Client: The target is a peroxiredoxin, with this sequence: MSVEVGQQAPDATLVSGERKPVKISELRGKTTVLAFFPAAFTGTCTKEMCRFRDDYTRLDALKAQVIGISADTPFTLAEWGKQLNLKQLMWSDFNHEAMKAYGVHDGAFLGGLLNGIARRSVFVIDRSGNVVYKWIADKPGVEPPYEEVEAAVRRAG

The starting design is a 66-residue minibinder: SYFRRAVRDIAGLTVNYDDDEAEIYAAYYLFPYAFKQGMSGAEFQDLLDRVVAAANEDRRERRARQ

Computed backbone of the complex, before any changes:
């Protein structure tokens, strides 16, 4: 399934750091940056989450929130976020629902050695729940274009 | 050991991979071990780097034996 700019953002249920079910549709009312990444604790993912952490105050001033999403368990994400002092929400897509709905699921990672991870990607969703920006990495080591993401957040506001 | 098994899993792959991909697998496989050992995130990153390096060396040695 492919998500296109201009479409309503697919809904999906994920698990919060407090181990509660949460839905993407519950984020309406604020501009939302969904940042999918392949794995907690890895080098590129650490750079990415730390960059969104460092930008947190500026994005909050733009009435935007960031949700980091991976296939890690909610326990793993909570521990990682604590160790890095992350400010953004970290939601577990352990059941792969959101990454499949957004077309960023790699179900045959390393020839099937893992049964699914999220490709690094960023979606910006406006307050009404419409997708206004989409970026998907060509390979795991590529960081998002943070300036483009912020520009999309400004346009959505 | 968990370290040796992670190295073997990666080095034995028949598909091409890069270091980031190897690191991703190692992180999922080794996190429970790292957590039980009380590793900091920095220590765990060092462990992941060592796994990737060891897997690359193992693969190079396999090629030399052909």
């Amino acid at each position: 399934m492919s998500v296109e700019v201009g479409q309503q953002a697919p809904d999906a249920t994920l698990v919060s750091g407090e181990r509660k079910p949460v839905k993407i549709s519950e984020l309406r009312g604020k501009t939302t940056v969904l940042a999918f990444f392949p794995a907690a604790f890895t080098g590129t993912c650490t750079k990415e989450m730390c960059r969104f952490r460092d930008d947190y105050t500026r994005l909050d001033a733009l009435k935007a929130q960031v949700i980091g999403i991976s296939a890690d368990t909610p326990f793993t994400l909570a521990e990682w976020g604590k160790q890095l002092n992350l400010k953004q929400l970290m939601w577990s897509d352990f059941n792969h629902e959101a990454m499949k709905a957004y077309g960023v699921h790699d179900g045959a990672f390393l020839g099937g050695l893992l049964n699914g991870i999220a490709r690094r990607s960023v979606f910006v969703i406006d307050r009404s729940g419409n997708v206004v920006y989409k970026w998907i990495a060509d390979k795991p080591g590529v960081e998002p274009p943070y300036e483009e993401v912020e520009a999309a957040v400004r346009r959505a506001g | 050991s968990y370290f040796r098994r992670a190295v073997r899993d990666i080095a034995g792959l028949t598909v091409n991979y890069d270091d980031d991909e190897a690191e991703i697998y190692a992180a999922y496989y080794l996190f429970p071990y790292a957590f039980k050992q009380g590793m900091s995130g920095a220590e765990f990153q060092d462990l992941l780097d060592r796994v990737v390096a060891a897997a690359n060396e193992d693969r190079r040695e396999r090629r030399a034996r052909q």

Where does it sit?

Consultant: It covers the target's loop residues P38 to T42, with A71, D72 and the helical F75 and T76 to one side, and the largely hydrophobic F109, L110, L113, L114, I117 and P140 to the other. The binder's helix 2 makes most of the contacts, flanked by helices 1 and 3. Every structure and binding effect here is a prediction from evaluating modelled interfaces, with nothing measured.

Client: What does the mutation M39S do to the binder?

Consultant: The modelled interaction gets stronger. M39, in the loop before helix 3, only grazes the target's Q83, and serine keeps no steady contact, so the contacts don't explain the gain. A small polar residue may simply suit this loop. The mutant becomes the incumbent, the best design so far, on which the next mutation is made.

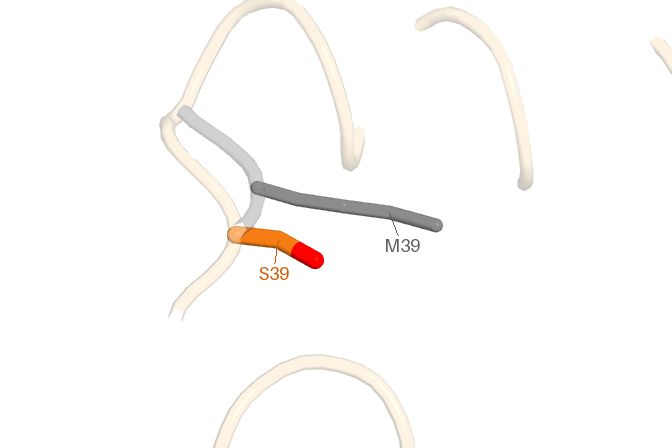
M39S, with the old side chain in gray and the new in orange; target residues, blue in these close-ups, are too distant to appear. These views use one predicted model apiece and draw its polar contacts as dashes; the discussion ignores those that don't recur across predictions.

Client: And Y25N, in helix 2?

Consultant: It ranks far lower. The binder's Y25 lies against the target's L110, L113 and L114, whereas the mutant cannot be placed with confidence. Asparagine is short and polar, probably a poor substitute for a broad ring covering leucines.

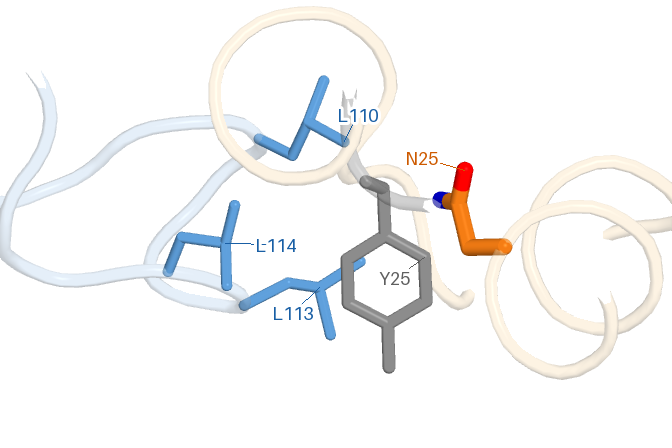
Y25N laid onto the earlier pose, beside the target's L110, L113 and L114.

Client: How does F31Q+A34G fare?

Consultant: The pair is predicted to impair binding severely. In helix 2, F31 rests on the target's T76, while A34 has no steady partner. The mutant has no reliable binding position, and this result alone cannot apportion the blame. The incumbent stays.

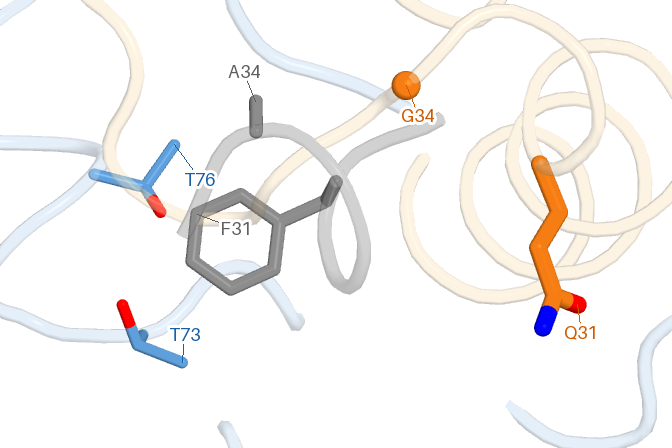
F31Q+A34G laid onto the earlier pose, near the target's T73 and T76.

Client: What about Y28K+A42E?

Consultant: The modelled interaction gets much weaker. Y28, in helix 2, hydrogen-bonds to the backbone of the target's P38 and packs against A39, D72, L114 and I117. Lysine keeps A39 and L114 and forms a salt bridge with D72, but loses the hydrogen bond and I117. Binder position 42, in helix 3, just brushes the target's Q83 either way. Losing the tyrosine is the likelier cause, though neither mutation is isolated.

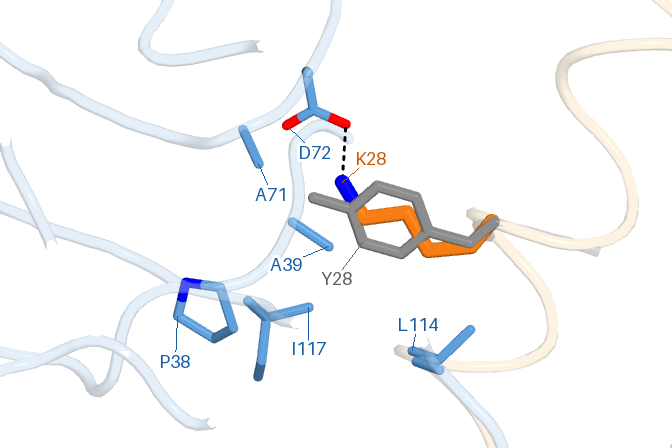
Y28K among the target's P38, A39, A71, D72, L114 and I117.

Client: What happens with Y17K?

Consultant: It is computed to be strongly unfavorable. Both tyrosine and lysine reach the target's L110 from the loop before helix 2, but in the mutant the binder's E21 loses its own contact with L110. A flat ring plausibly covers that leucine and steadies the neighborhood better than a flexible, charged chain.

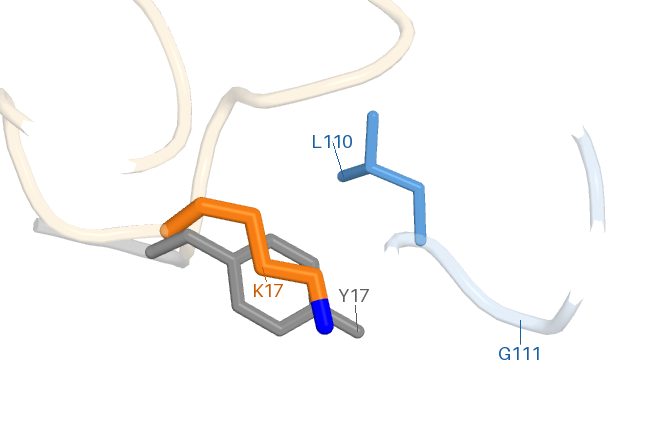
Y17K beside the target's L110 and G111.

Client: And E23D?

Consultant: This mutant ranks far below the incumbent. E23, in helix 2, leans on the target's T42 and hydrogen-bonds to the backbone of G43. With aspartate, the docking becomes uncertain. The charge is unchanged but the chain is one carbon shorter, which suggests that reach matters.

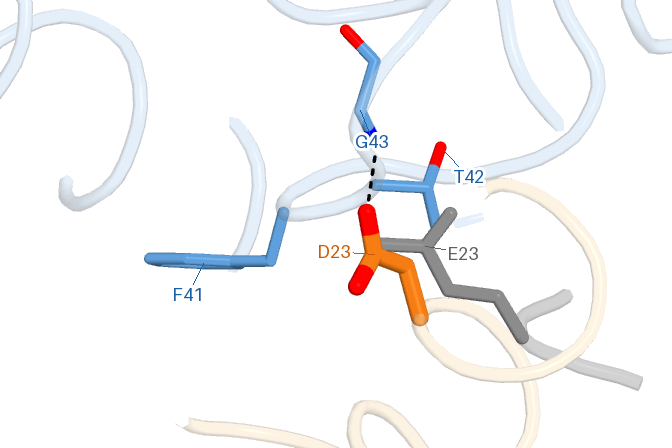
E23D near the target's F41, T42 and G43.

Client: What does L48I do in helix 3?

Consultant: Predicted binding suffers badly. The binder's L48 packs against the target's F41, and the isoleucine version finds no dependable placement. The two residues are equal in size, but isoleucine branches next to the backbone, which may spoil the fit against the ring or between the binder's helices.

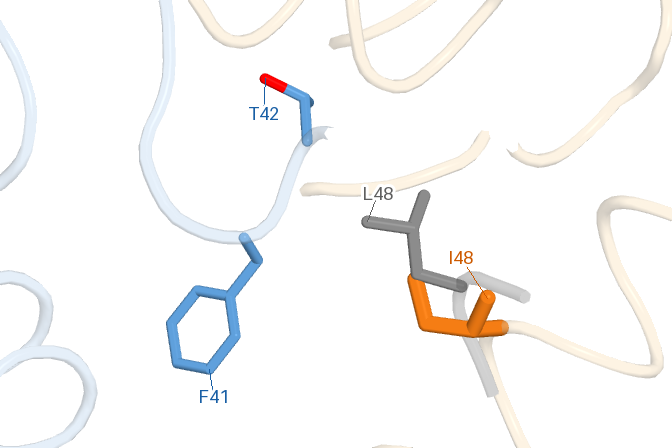
L48I laid onto the earlier pose, by the target's F41 and T42.

Client: What about F31Q alone?

Consultant: It is predicted to improve binding. Glutamine keeps phenylalanine's contact with the target's T76 and adds hydrogen bonds to both T76 and D72, while the binder's Y28 gains contact with the target's A71. An amide seems to suit these polar partners better than a ring.

This also points to A34G as the trouble in the earlier pair, perhaps because glycine loosens helix 2. F31Q joins M39S in the incumbent.

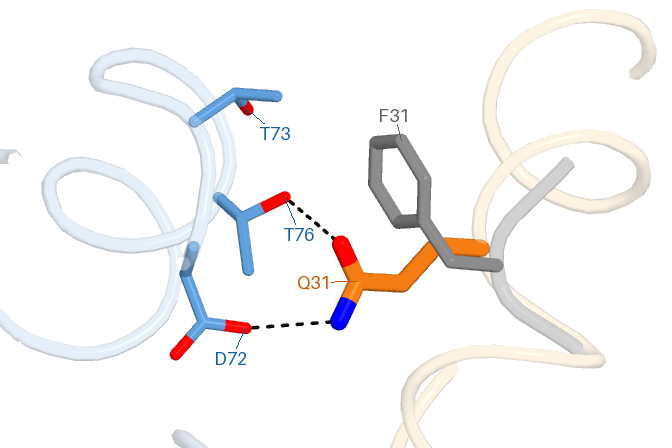
F31Q with the target's D72, T73 and T76.

Client: How about L47F?

Consultant: The modelled interaction weakens sharply. Neither residue at this helix 3 position holds a steady target contact, yet the binder's F35 loses its packing against the target's F75. The effect looks indirect: the larger ring may crowd the binder's helices and displace an interface residue.

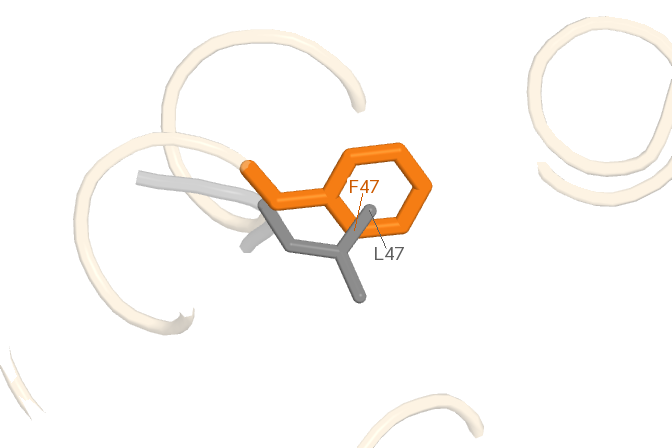
L47F, with no target residue near enough to draw.

Client: And A42D?

Consultant: It ranks about level with the incumbent. The binder's A42 scarcely reaches the target's Q83, while aspartate hydrogen-bonds to it, and the binder's Q45 comes into contact with Q83 too. Such a bond may only repay the cost of taking polar groups away from water. Alanine stays.

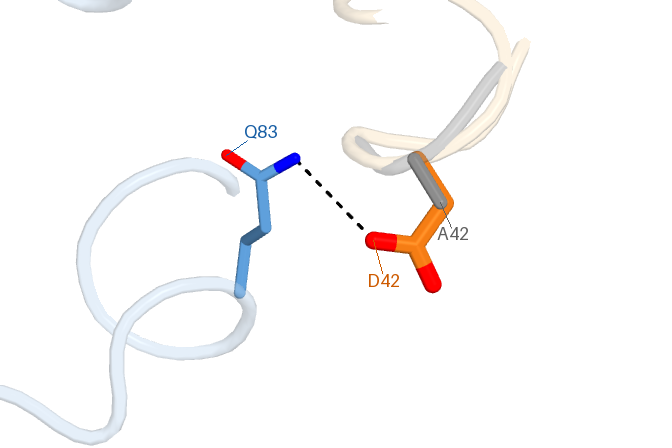
A42D beside the target's Q83.

Client: What comes of T14R, in helix 1?

Consultant: It is computed to be unfavorable. The binder's T14 skims the target's L110, and arginine finds no lasting partner, although the binder's V15 now packs on L110. These small shifts don't clearly account for the decline, and threonine is kept.

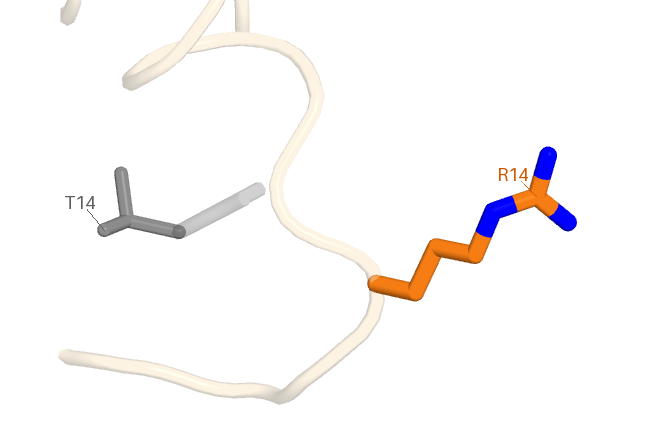
T14R, with the old binder laid onto the new pose and no target residue near enough to draw.

Client: And I24M?

Consultant: The mutant ranks lower. From helix 2, isoleucine and methionine both contact the target's P38, A39, F109 and P140. With the partners unchanged, my inference is that the compact, stiffer isoleucine fills this hydrophobic spot better than a flexible methionine.

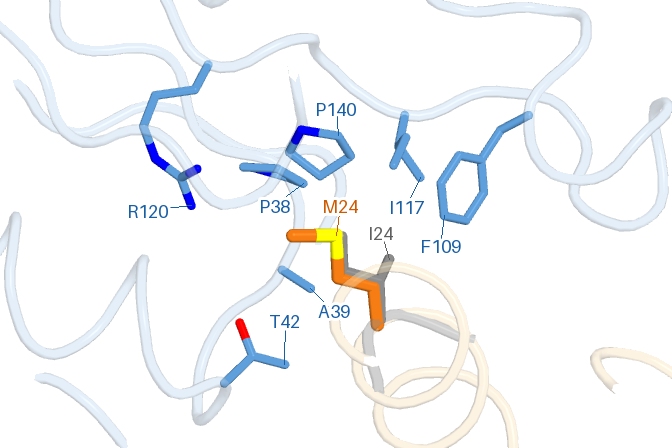
I24M among the target's P38, A39, T42, F109, I117, R120 and P140.

Client: What does F35W+E57A do?

Consultant: Together they strengthen the modelled interaction. F35, in helix 2, packs against the target's F75 and T76. Tryptophan keeps both, extends to F41 and E79, and hydrogen-bonds to T76, as its larger ring system and NH group allow. Binder position 57, in helix 3, has no steady target contact before or after. The contacts suggest tryptophan as the source of the gain, but neither mutation is tested alone. Both enter the incumbent.

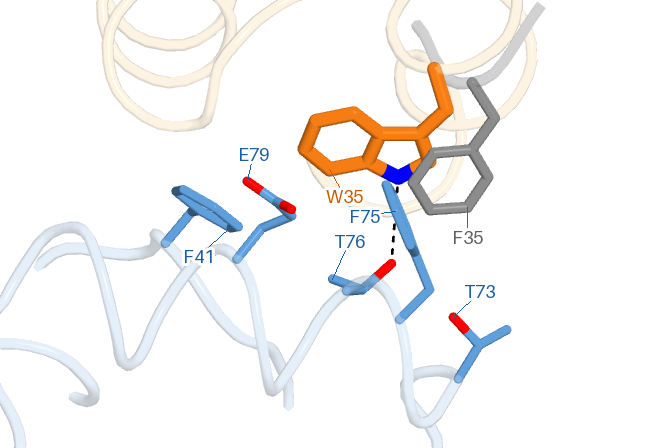
F35W with the target's F41, T73, F75, T76 and E79.

Client: What about F44M?

Consultant: Predicted binding is essentially unchanged. Either side chain packs against the target's F41 from helix 3, so this position seems to accept a sizable hydrophobic group without needing a ring. The incumbent keeps phenylalanine.

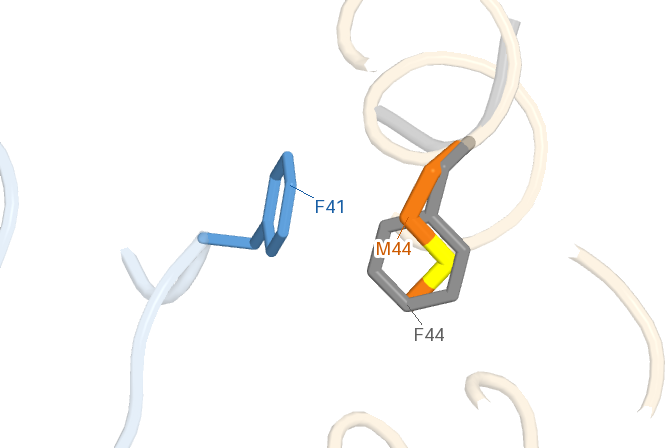
F44M against the target's F41.

Client: And E23A+Q45N?

Consultant: That combination is computed to be highly unfavorable. In the incumbent, E23 touches the target's T42 and bonds to the G43 backbone, while Q45, in helix 3, packs on the target's F41 and bonds to its backbone. The mutant has no trustworthy placement. Both side chains get shorter and may fall short of their partners. That fits E23D, but leaves the separate effect of Q45N unknown.

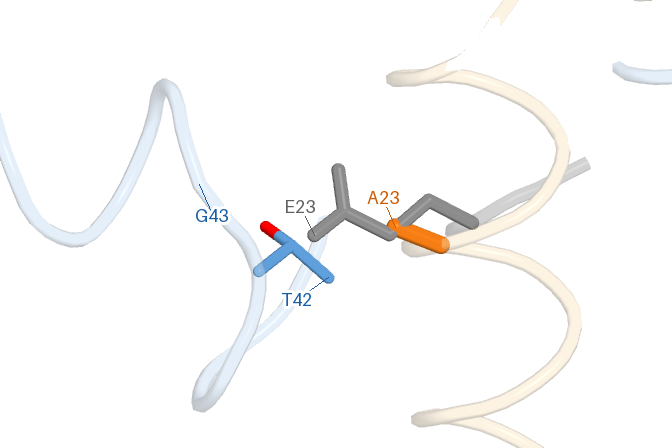
E23A near the target's T42 and G43.

Client: What happens with Q31A?

Consultant: The modelled interaction becomes far weaker. Alanine gives up the hydrogen bonds to the target's D72 and T76 and retains no steady contact. A new backbone hydrogen bond from the binder's G41 to the target's E79 does not compensate. Taken with F31Q, this suggests that glutamine's advantage lies in its reach and polar tip, beyond merely being smaller than phenylalanine.

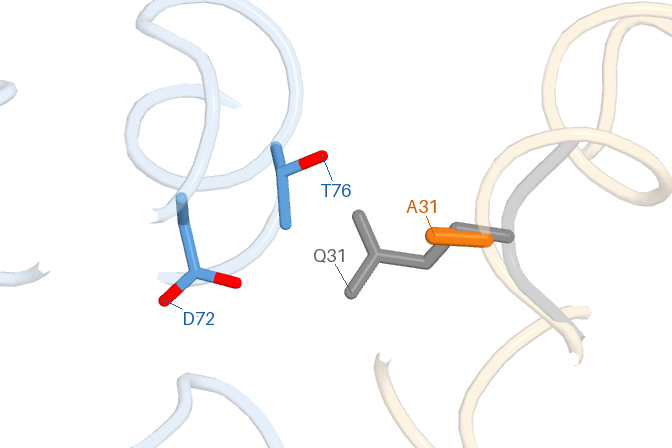
Q31A with the target's D72 and T76.

Client: Which design is best overall?

Consultant: The one carrying F31Q+F35W+M39S+E57A. It ranks far above the start, and its interface is predicted with confidence. Its sequence is: SYFRRAVRDIAGLTVNYDDDEAEIYAAYYLQPYAWKQGSSGAEFQDLLDRVVAAANADRRERRARQ

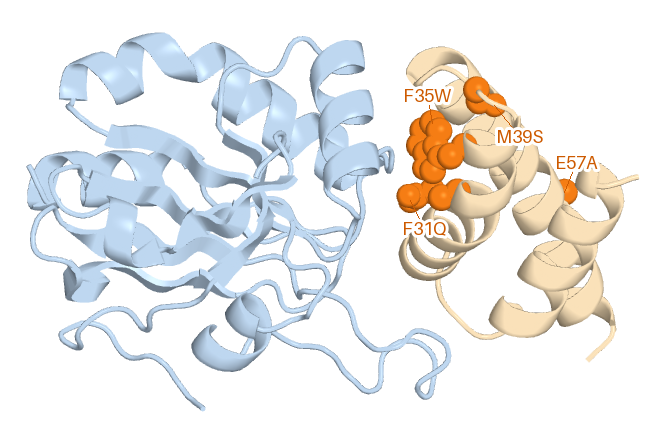
The final complex, with the target in pale blue, the binder in pale orange and the side chains that differ from the start as orange spheres.

Client: So what does this target want from a binder?

Consultant: The predictions favor an interface carried by helix 2. On the hydrophobic side, they favor the binder's aromatic Y17 and Y25 over the target's leucines, and compact I24 against the target's P38, A39, F109 and P140. Y28 appears to contribute both packing and a bond to the target's backbone.

Polar partners call for side chains with enough reach: binder E23 for the target's G43 backbone, and binder Q31 for D72 and T76. Around the target's F41, the best design places W35, F44, Q45 and L48, with methionine tolerated at 44. Away from the contacts, serine is preferred to methionine at binder position 39.

The predictions argue against shortening the binder's hydrogen-bonding side chains, trading its interface tyrosines for small polar or charged residues, or placing arginine at 14, phenylalanine at 47, isoleucine at 48 and probably glycine at 34. An extra hydrogen bond or salt bridge does not by itself ensure stronger predicted binding.